# Recognition of a dehydratase surface by a nanobody

The target was a putative pterin-4-alpha-carbinolamine dehydratase from Ulvibacterium: MEKLSERTITERLEKFERWQYKDGAIEANFTFKDFREAFSMMTHIAFECEAHNHHPDWTNVYNSLKIRLNTHDAGGVTEKDFQLAHSIEEIIL

The starting binder was a nanobody of 119 residues: QVQLVESGGGLVQAGGSLRLSCTASGRPISDFNMAWFRQAPGKEREFLATVVGINGTLYYMDSVKGRFTISRDKGKNTVYLQMDSLKPEDTAVYYCTALENPLDMNFYWGQGTQVTVSS

Computed backbone of the complex, before any changes:
């Protein structure tokens, strides 16, 4: 899978209003009602990531979840990252 | 460490039912978020359902919602997948999976059990 140009990433992000291109990854922040909701959501997302064989770099602080996606083998953002971002939004939103 | 062994697969006619079992050893299933996946020939793995360890919350993917039921028996250290109204499209190898902490993404996998649904 080849990494996308920054132009292509910017164009694709027009449809992903919660995500931004930052430091070689696409990144979004989500806030949940409480930790239990965040944990349950992360659990659902984690199994979907495993189904895709593609995993985020993410950080959880209480009810807050930051998700960063890139493709390490490609050295940047690829179509797999956008596919996973779409699936994550379907789970959360 | 936990080891997972699936059983209960087999051949069934369309419209029929099967119950898959996943027995854990080494650690109690209550330590984990437990899930079922499947993989049909030539297709990617598909996540089906999970029971969240800390609160028992259930999630189902739309492809199986209403037909499949995940449950667990802590006393037998076993997770089940009850599959009803089976279709030929449900033919796959079914896998049991355990995840202790979603932040770590360390998954434990069973060996799989074959389910074949004939038309």
């Amino acid at each position: 899978m080849e990494k996308l140009s920054e132009r292509t990433i910017t164009e694709r992000l027009e449809k992903f209003e919660r995500w931004q291109y930052k430091d070689g990854a696409i990144e979004a922040n989500f806030t949940f009602k409480d930790f239990r909701e965040a944990f349950s959501m992360m659990t659902h997302i984690a199994f979907e990531c495993e189904a895709h064989n593609h995993h985020p770099d993410w950080t959880n602080v209480y009810n807050s979840l930051k998700i960063r996606l890139n493709t390490h083998d490609a050295g940047g953002v690829t179509e797999k990252d956008f596919q996973l971002a779409h699936s994550i939004e379907e789970i959360i939103l | 460490q936990v080891q997972l062994v699936e059983s209960g697969g087999g051949l069934v006619q369309a419209g029929g039912s099967l119950r898959l079992s996943c027995t854990a050893s080494g650690r109690p299933i209550s330590d984990f978020n437990m899930a079922w996946f499947r993989q049909a020939p030539g297709k990617e793995r598909e996540f089906l359902a999970t029971v969240v360890g800390i609160n028992g919350t259930l999630y189902y993917m739309d492809s199986v919602k209403g037909r499949f039921t995940i449950s667990r028996d802590k006393g037998k250290n076993t997770v089940y997948l009850q599959m009803d109204s089976l279709k030929p499209e449900d033919t796959a190898v079914y896998y049991c999976t355990a995840l202790e902490n979603p932040l770590d993404m360390n998954f434990y996998w069973g060996q799989g059990t074959q389910v074949t649904v004939s038309s």

The site was largely helical, running from target Phe35 to Ala51, with target His55 and Pro56 on a loop and Trp58 and Asn60 in a strand alongside. The nanobody met it with its framework and all three complementarity-determining loops, CDR1 to CDR3. Several binder side chains gathered around target Phe47, while binder Arg45 and Trp109 made polar contacts with target Glu50.

Numbering is sequential along each chain and follows no antibody scheme, and all mutations were in the binder. Structures and binding effects alike came from computation, not measurement.

## 1. Asparagine 33 to aspartate and valine 52 to threonine

In CDR1, Asn33 touched target Thr43 and Phe47; in CDR2, Val52 touched target Phe39, Ser40 and Thr43. Against the target, the mutant was predicted to perform worse than the starting design, and it was dropped. It could not be placed reliably. Added polarity beside aromatic rings may have been costly at either position.

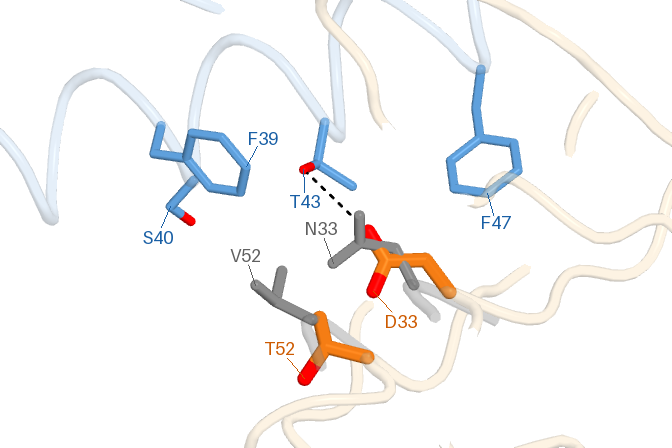
Asparagine 33 to aspartate and valine 52 to threonine near target Phe39, Thr43 and Phe47, with old side chains gray, new ones orange and target residues blue. Throughout, dashed lines are the polar contacts of just the one model drawn; the text follows the consensus of the predictions, so the two can differ.

## 2. Glutamate 100 to methionine

Glu100, in CDR3, had no consistent contact with the target. The mutation amounted to a neutral change in predicted binding and was not kept. Methionine only grazed target Phe39, and binder Arg45 lost its salt bridge to target Glu50 at no evident net cost.

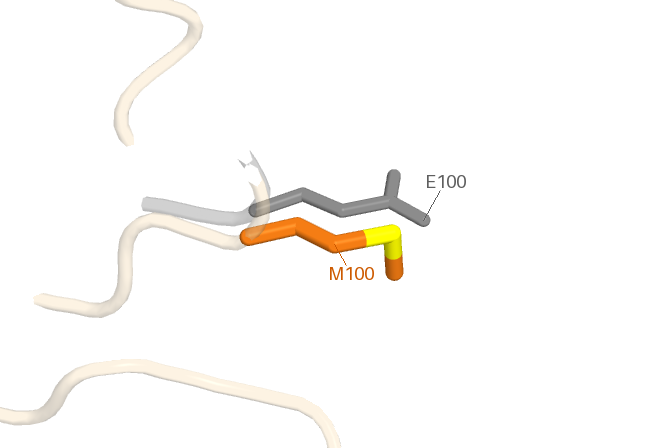
Glutamate 100 to methionine, with no target residue near enough to draw.

## 3. Leucine 58 to threonine

Leu58, in CDR2, also lacked a lasting partner on the target. Computed binding held steady, and the starting design remained the best design so far. Threonine made no lasting contact either, which probably explained the indifference.

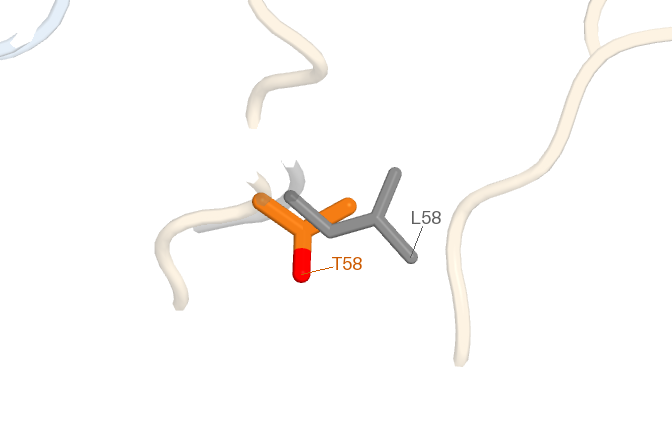
Leucine 58 to threonine, with no target residue within drawing range.

## 4. Tyrosine 59 to isoleucine and leucine 99 to isoleucine

Tyr59 of CDR2 lay against target Ser40 and His44, and Leu99 of CDR3 against target Phe47. For this binder, the pair helped predicted binding and was carried forward. Ile59 retained only target His44, Ile99 still met target Phe47, and binder Leu103 gained contact with target Trp58 and Asn60. CDR3 may have settled more favorably, though neither mutation could be credited alone.

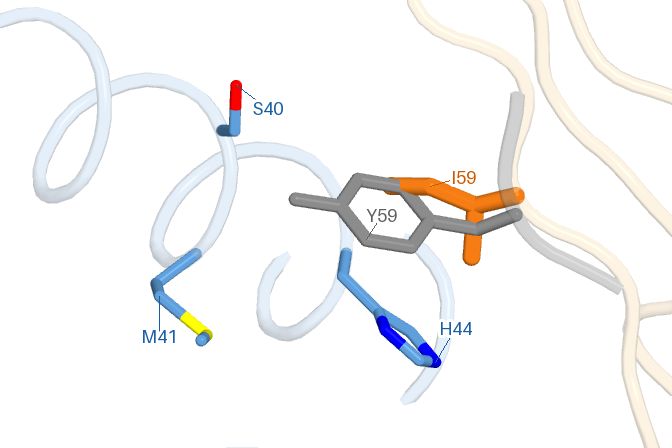
Tyrosine 59 to isoleucine beside target Ser40, Met41 and His44.

## 5. Isoleucine 59 to valine and phenylalanine 107 to leucine

Binder Ile59 touched target His44, while Phe107 of CDR3 covered target Ala46, Phe47 and Glu50. The mutant was expected to bind far worse than the best design so far and was discarded. No dependable complex emerged. Both side chains had shrunk, so lost packing was a plausible cause.

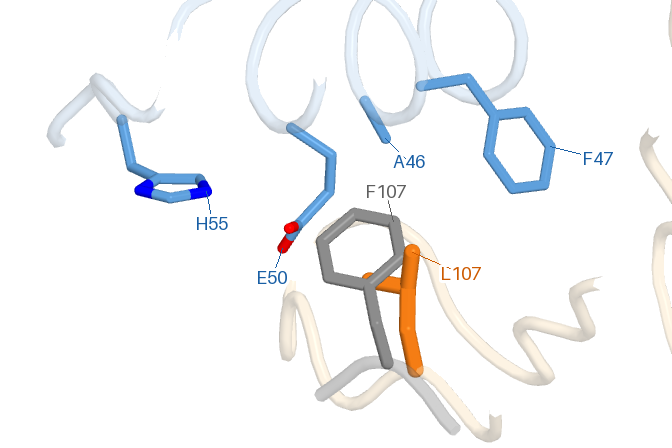
Phenylalanine 107 to leucine beside target Ala46, Phe47, Glu50 and His55.

## 6. Isoleucine 99 to leucine and phenylalanine 107 to tyrosine

Binder Ile99 and Phe107 shared target Phe47, and the latter also met target Ala46 and Glu50. The mutant performed better in the binding prediction and became the best design so far.

Tyr107 kept the ring's contacts, reached target His55 and formed a hydrogen bond to the backbone of target Ala46. The restored Leu99 touched target Phe47, as did binder Thr97 again, while binder Met105 lost target Ala46 and Cys49. A hydroxyl that found a partner without sacrificing aromatic packing offered a likely explanation, although its effect was not isolated.

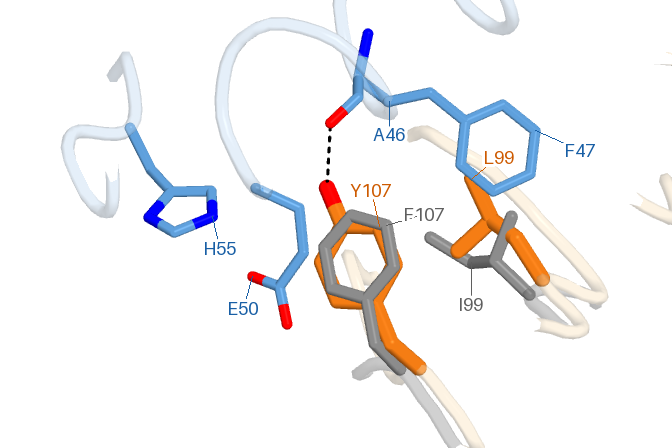
Phenylalanine 107 to tyrosine and isoleucine 99 to leucine near target Ala46, Phe47, Glu50 and His55.

## 7. Alanine 35 to isoleucine

Ala35 of CDR1 rested against target Phe47. The mutation was a large downgrade to modelled binding, and alanine stayed. The mutant had no reliable placement, perhaps because a bulky, branched side chain could not fit where a methyl group had met the ring.

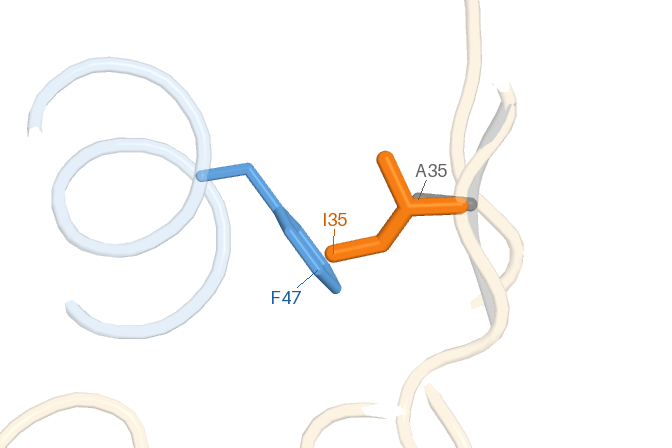
Alanine 35 to isoleucine beside target Phe47, superimposed on the earlier design's pose.

## 8. Glutamate 100 to methionine and proline 102 to leucine

In CDR3, Glu100 had no regular partner, whereas Pro102 sat against target Phe39, Met42 and Thr43. Predicted binding was far lower, and the pair was rejected. No trustworthy complex was obtained. Since Met100 alone had been neutral in an earlier background, suspicion fell on the loss of proline, whose compact ring restrains the backbone.

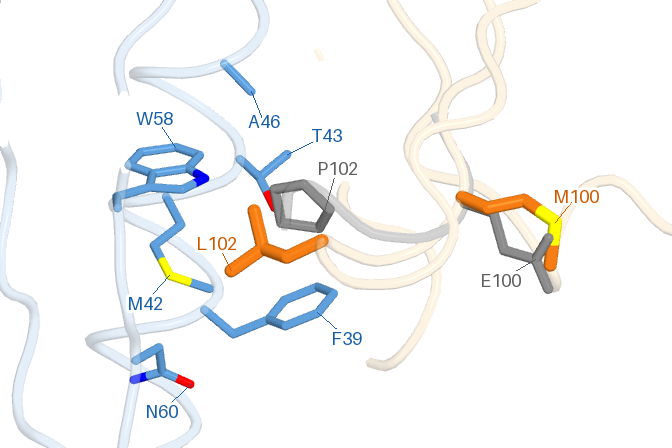
Proline 102 to leucine and glutamate 100 to methionine near target Phe39, Met42 and Thr43, superimposed on the earlier pose.

## 9. Asparagine 33 to aspartate

Binder Asn33 now touched target Phe39, Thr43 and Phe47. On its own, the mutation hindered computed binding and was dropped. Aspartate formed a hydrogen bond with target Thr43 and kept target Phe47, but lost target Phe39. The new bond probably failed to repay the cost of drawing a charge out of water.

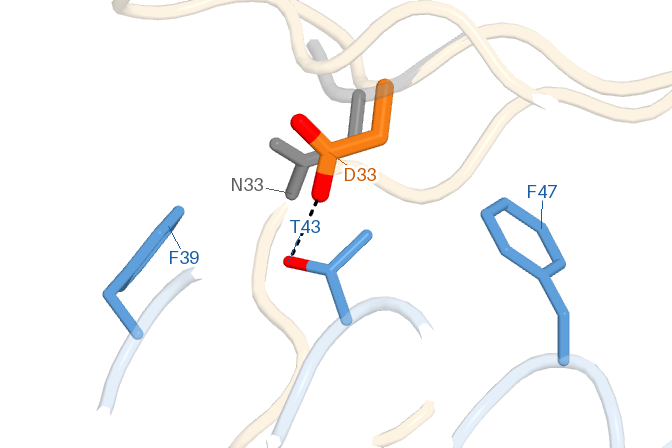
Asparagine 33 to aspartate among target Phe39, Thr43 and Phe47.

## 10. Threonine 57 to histidine and tyrosine 107 to asparagine

Thr57 of CDR2 brushed target Ser40; binder Tyr107 was hydrogen-bonded to target Ala46 and touched target Phe47, Glu50 and His55. The mutant was expected to bind far worse and was set aside. Its position on the target was uncertain. Removal of the aromatic ring seemed the likelier cause, but histidine could have contributed.

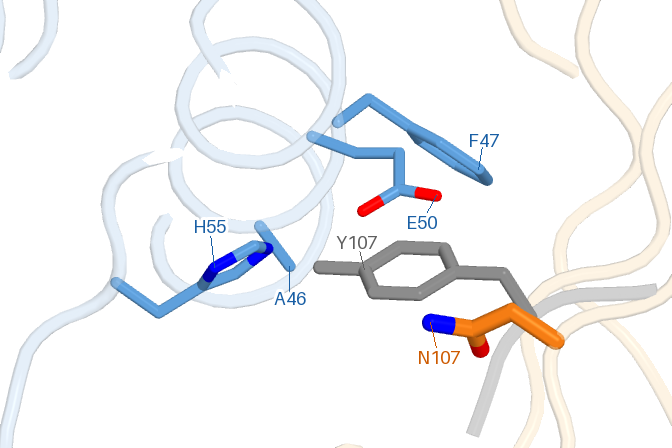
Tyrosine 107 to asparagine near target Ala46, Phe47, Glu50 and His55, superimposed on the earlier pose.

## 11. Isoleucine 54 to phenylalanine

Ile54 of CDR2 leaned on target Phe39. The mutant was predicted to perform on par with the best design so far and was not adopted. The ring additionally reached target Arg36, but binder Asn33 lost target Phe39, so gain and loss may have cancelled.

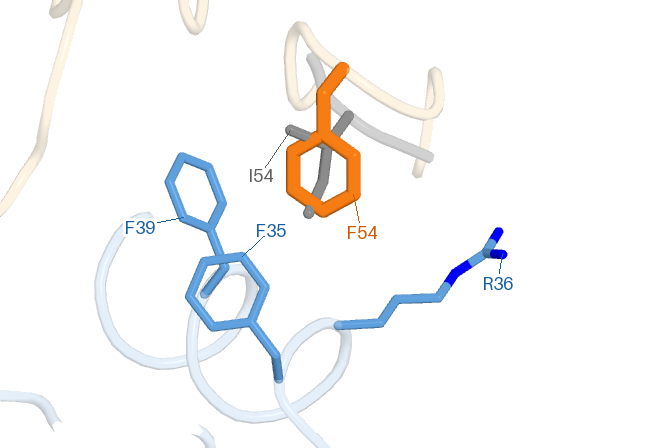
Isoleucine 54 to phenylalanine beside target Phe35, Arg36 and Phe39.

## 12. Threonine 50 to valine and threonine 57 to serine

In CDR2, Thr50 met target Phe47 and Thr57 skimmed target Ser40. The pair represented a severe downgrade to predicted binding and was discarded. Both new residues kept those contacts, although binder Asn33 lost target Phe39 and the binder's own Phe47 lost target His44. Such modest shifts did not readily explain so large a penalty.

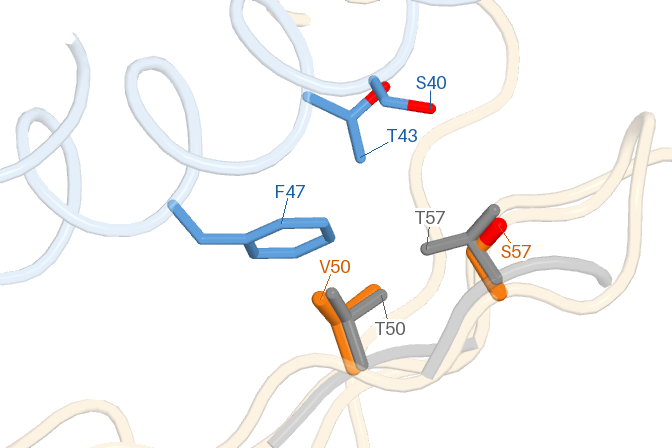
Threonine 50 to valine and threonine 57 to serine near target Ser40, Thr43 and Phe47.

## 13. Asparagine 33 to tyrosine and isoleucine 54 to phenylalanine

Binder Asn33 and Ile54 shared target Phe39, with Asn33 also touching target Thr43 and Phe47. Computed binding was much lower, and neither mutation was kept. Tyr33 retained its partners, but Phe54 moved to target Phe35 and Arg36, and both it and binder Val52 lost target Phe39. As Phe54 alone had been neutral, crowding by tyrosine, alone or with the second ring, was plausible.

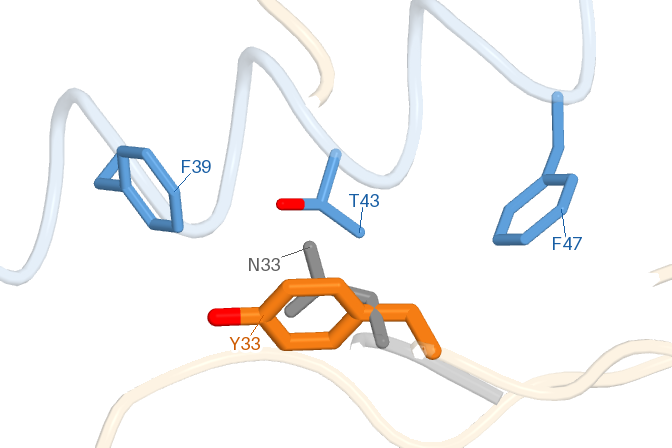
Asparagine 33 to tyrosine among target Phe39, Thr43 and Phe47.

## 14. Leucine 103 to proline and tyrosine 107 to lysine

In CDR3, Leu103 touched target Met42, and Tyr107 engaged target Ala46, Phe47, Glu50 and His55. The mutations greatly hindered modelled binding and were rejected. No convincing bound arrangement was found. Proline may have distorted the loop, and lysine offered a flexible, charged chain where a ring had packed.

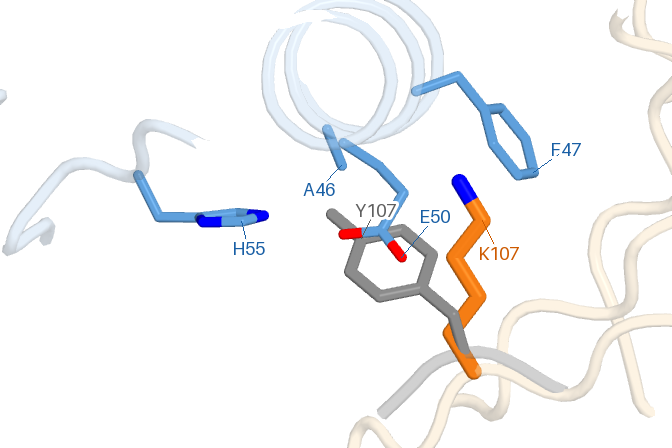
Tyrosine 107 to lysine near target Ala46, Phe47, Glu50 and His55, superimposed on the earlier pose.

## 15. Isoleucine 54 to leucine and methionine 105 to phenylalanine

Binder Ile54 met target Phe39, while Met105 of CDR3 lay against target His55 and Trp58. The mutant was expected to bind better and became the best design so far. Both positions kept their partners, with Leu54 adding target Arg36 and Phe105 adding target Ala46 and Pro56. Fuller packing at either end of the site could have supplied the gain.

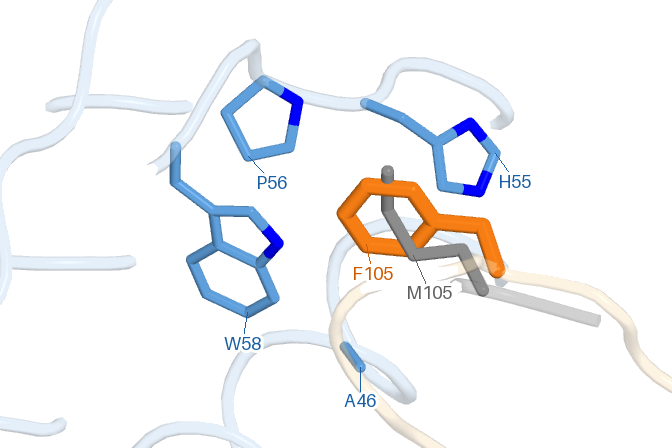
Methionine 105 to phenylalanine among target Ala46, His55, Pro56 and Trp58.

## 16. Asparagine 33 to valine and leucine 99 to methionine

Binder Asn33 spanned target Phe39, Thr43 and Phe47, the last also touched by binder Leu99. Against the target, the mutant was predicted to perform far worse, and it was dropped. It could not be positioned with confidence. Reshaping two neighbors of target Phe47 may have spoiled the fit around that ring.

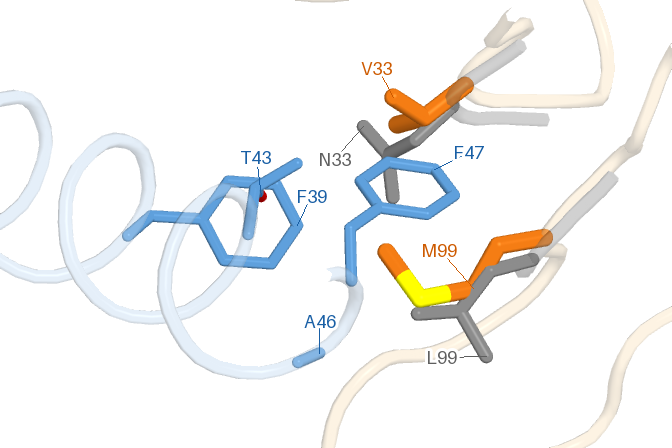
Asparagine 33 to valine and leucine 99 to methionine near target Phe39, Thr43 and Phe47.

## 17. Asparagine 55 to aspartate and isoleucine 59 to tyrosine

In CDR2, Asn55 touched target Arg36 and hydrogen-bonded to target Ser40, while Ile59 met target His44. The pair counted as neutral for predicted binding and was not retained. Asp55 traded the hydrogen bond for a salt bridge with target Arg36, and Tyr59 regained target Ser40. Exchanging one polar interaction for another may have yielded little, or the mutations may have offset each other.

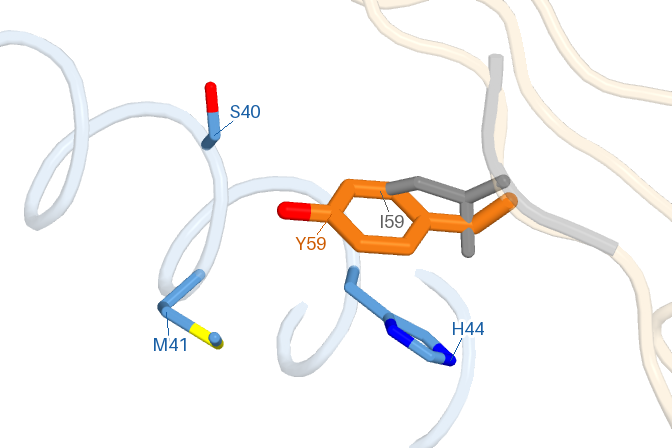
Isoleucine 59 to tyrosine beside target Ser40, Met41 and His44.

## 18. Glycine 53 to serine

Gly53 of CDR2 made no sustained contact with the target. With serine, computed binding was higher, and the mutation was kept. Ser53 only grazed target Phe39, too little to explain the gain. Replacing a flexible glycine may instead have steadied the loop.

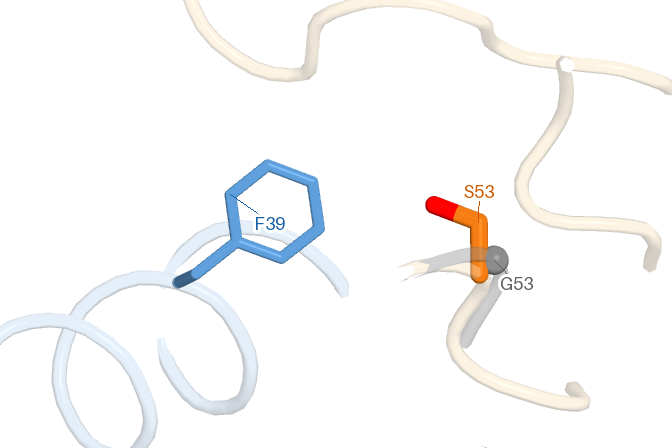
Glycine 53 to serine beside target Phe39.

## The resulting design

The best design overall had this sequence: QVQLVESGGGLVQAGGSLRLSCTASGRPISDFNMAWFRQAPGKEREFLATVVSLNGTLIYMDSVKGRFTISRDKGKNTVYLQMDSLKPEDTAVYYCTALENPLDFNYYWGQGTQVTVSS

It differed from the start by Ser53, Leu54, Ile59, Phe105 and Tyr107. It was predicted to bind far better, and its interface was modelled with confidence.

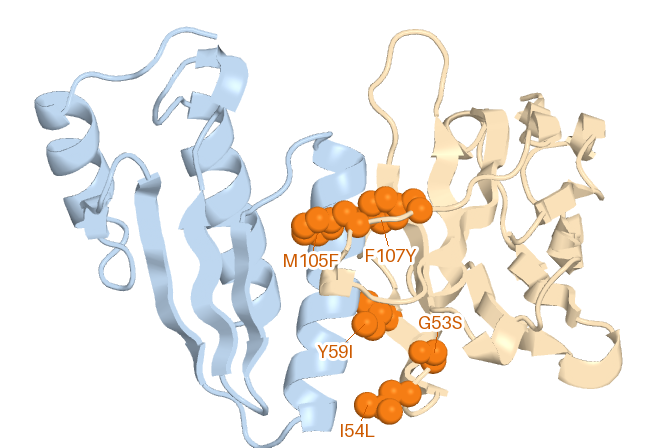
The final complex, with the target pale blue, the binder pale orange and side chains that differ from the start as orange spheres.

## What the target asked of a binder

The predictions favored a close, uncharged enclosure for target Phe47, including binder Asn33, a small Ala35, Phe37, Phe47, Thr50 and an aliphatic residue at 99. In CDR3 they favored proline at 102, leucine at 103 and two aromatic rings: Phe105 against target His55, Pro56 and Trp58, and Tyr107 hydrogen-bonded to the backbone of target Ala46. In CDR2, the preferred design placed aliphatic residues at 52 and 54 against target Phe39, with serine between them. Binder Trp109 kept its hydrogen bond to target Glu50.

The predictions argued against bulk at binder position 35 and negative charge at 33. Every mutant that otherwise replaced Asn33, removed the ring at 107, or replaced Pro102 or Thr50 fared far worse, although each carried a second mutation. The single changes at binder positions 58 and 100, which lacked lasting target contacts, offered no predicted benefit.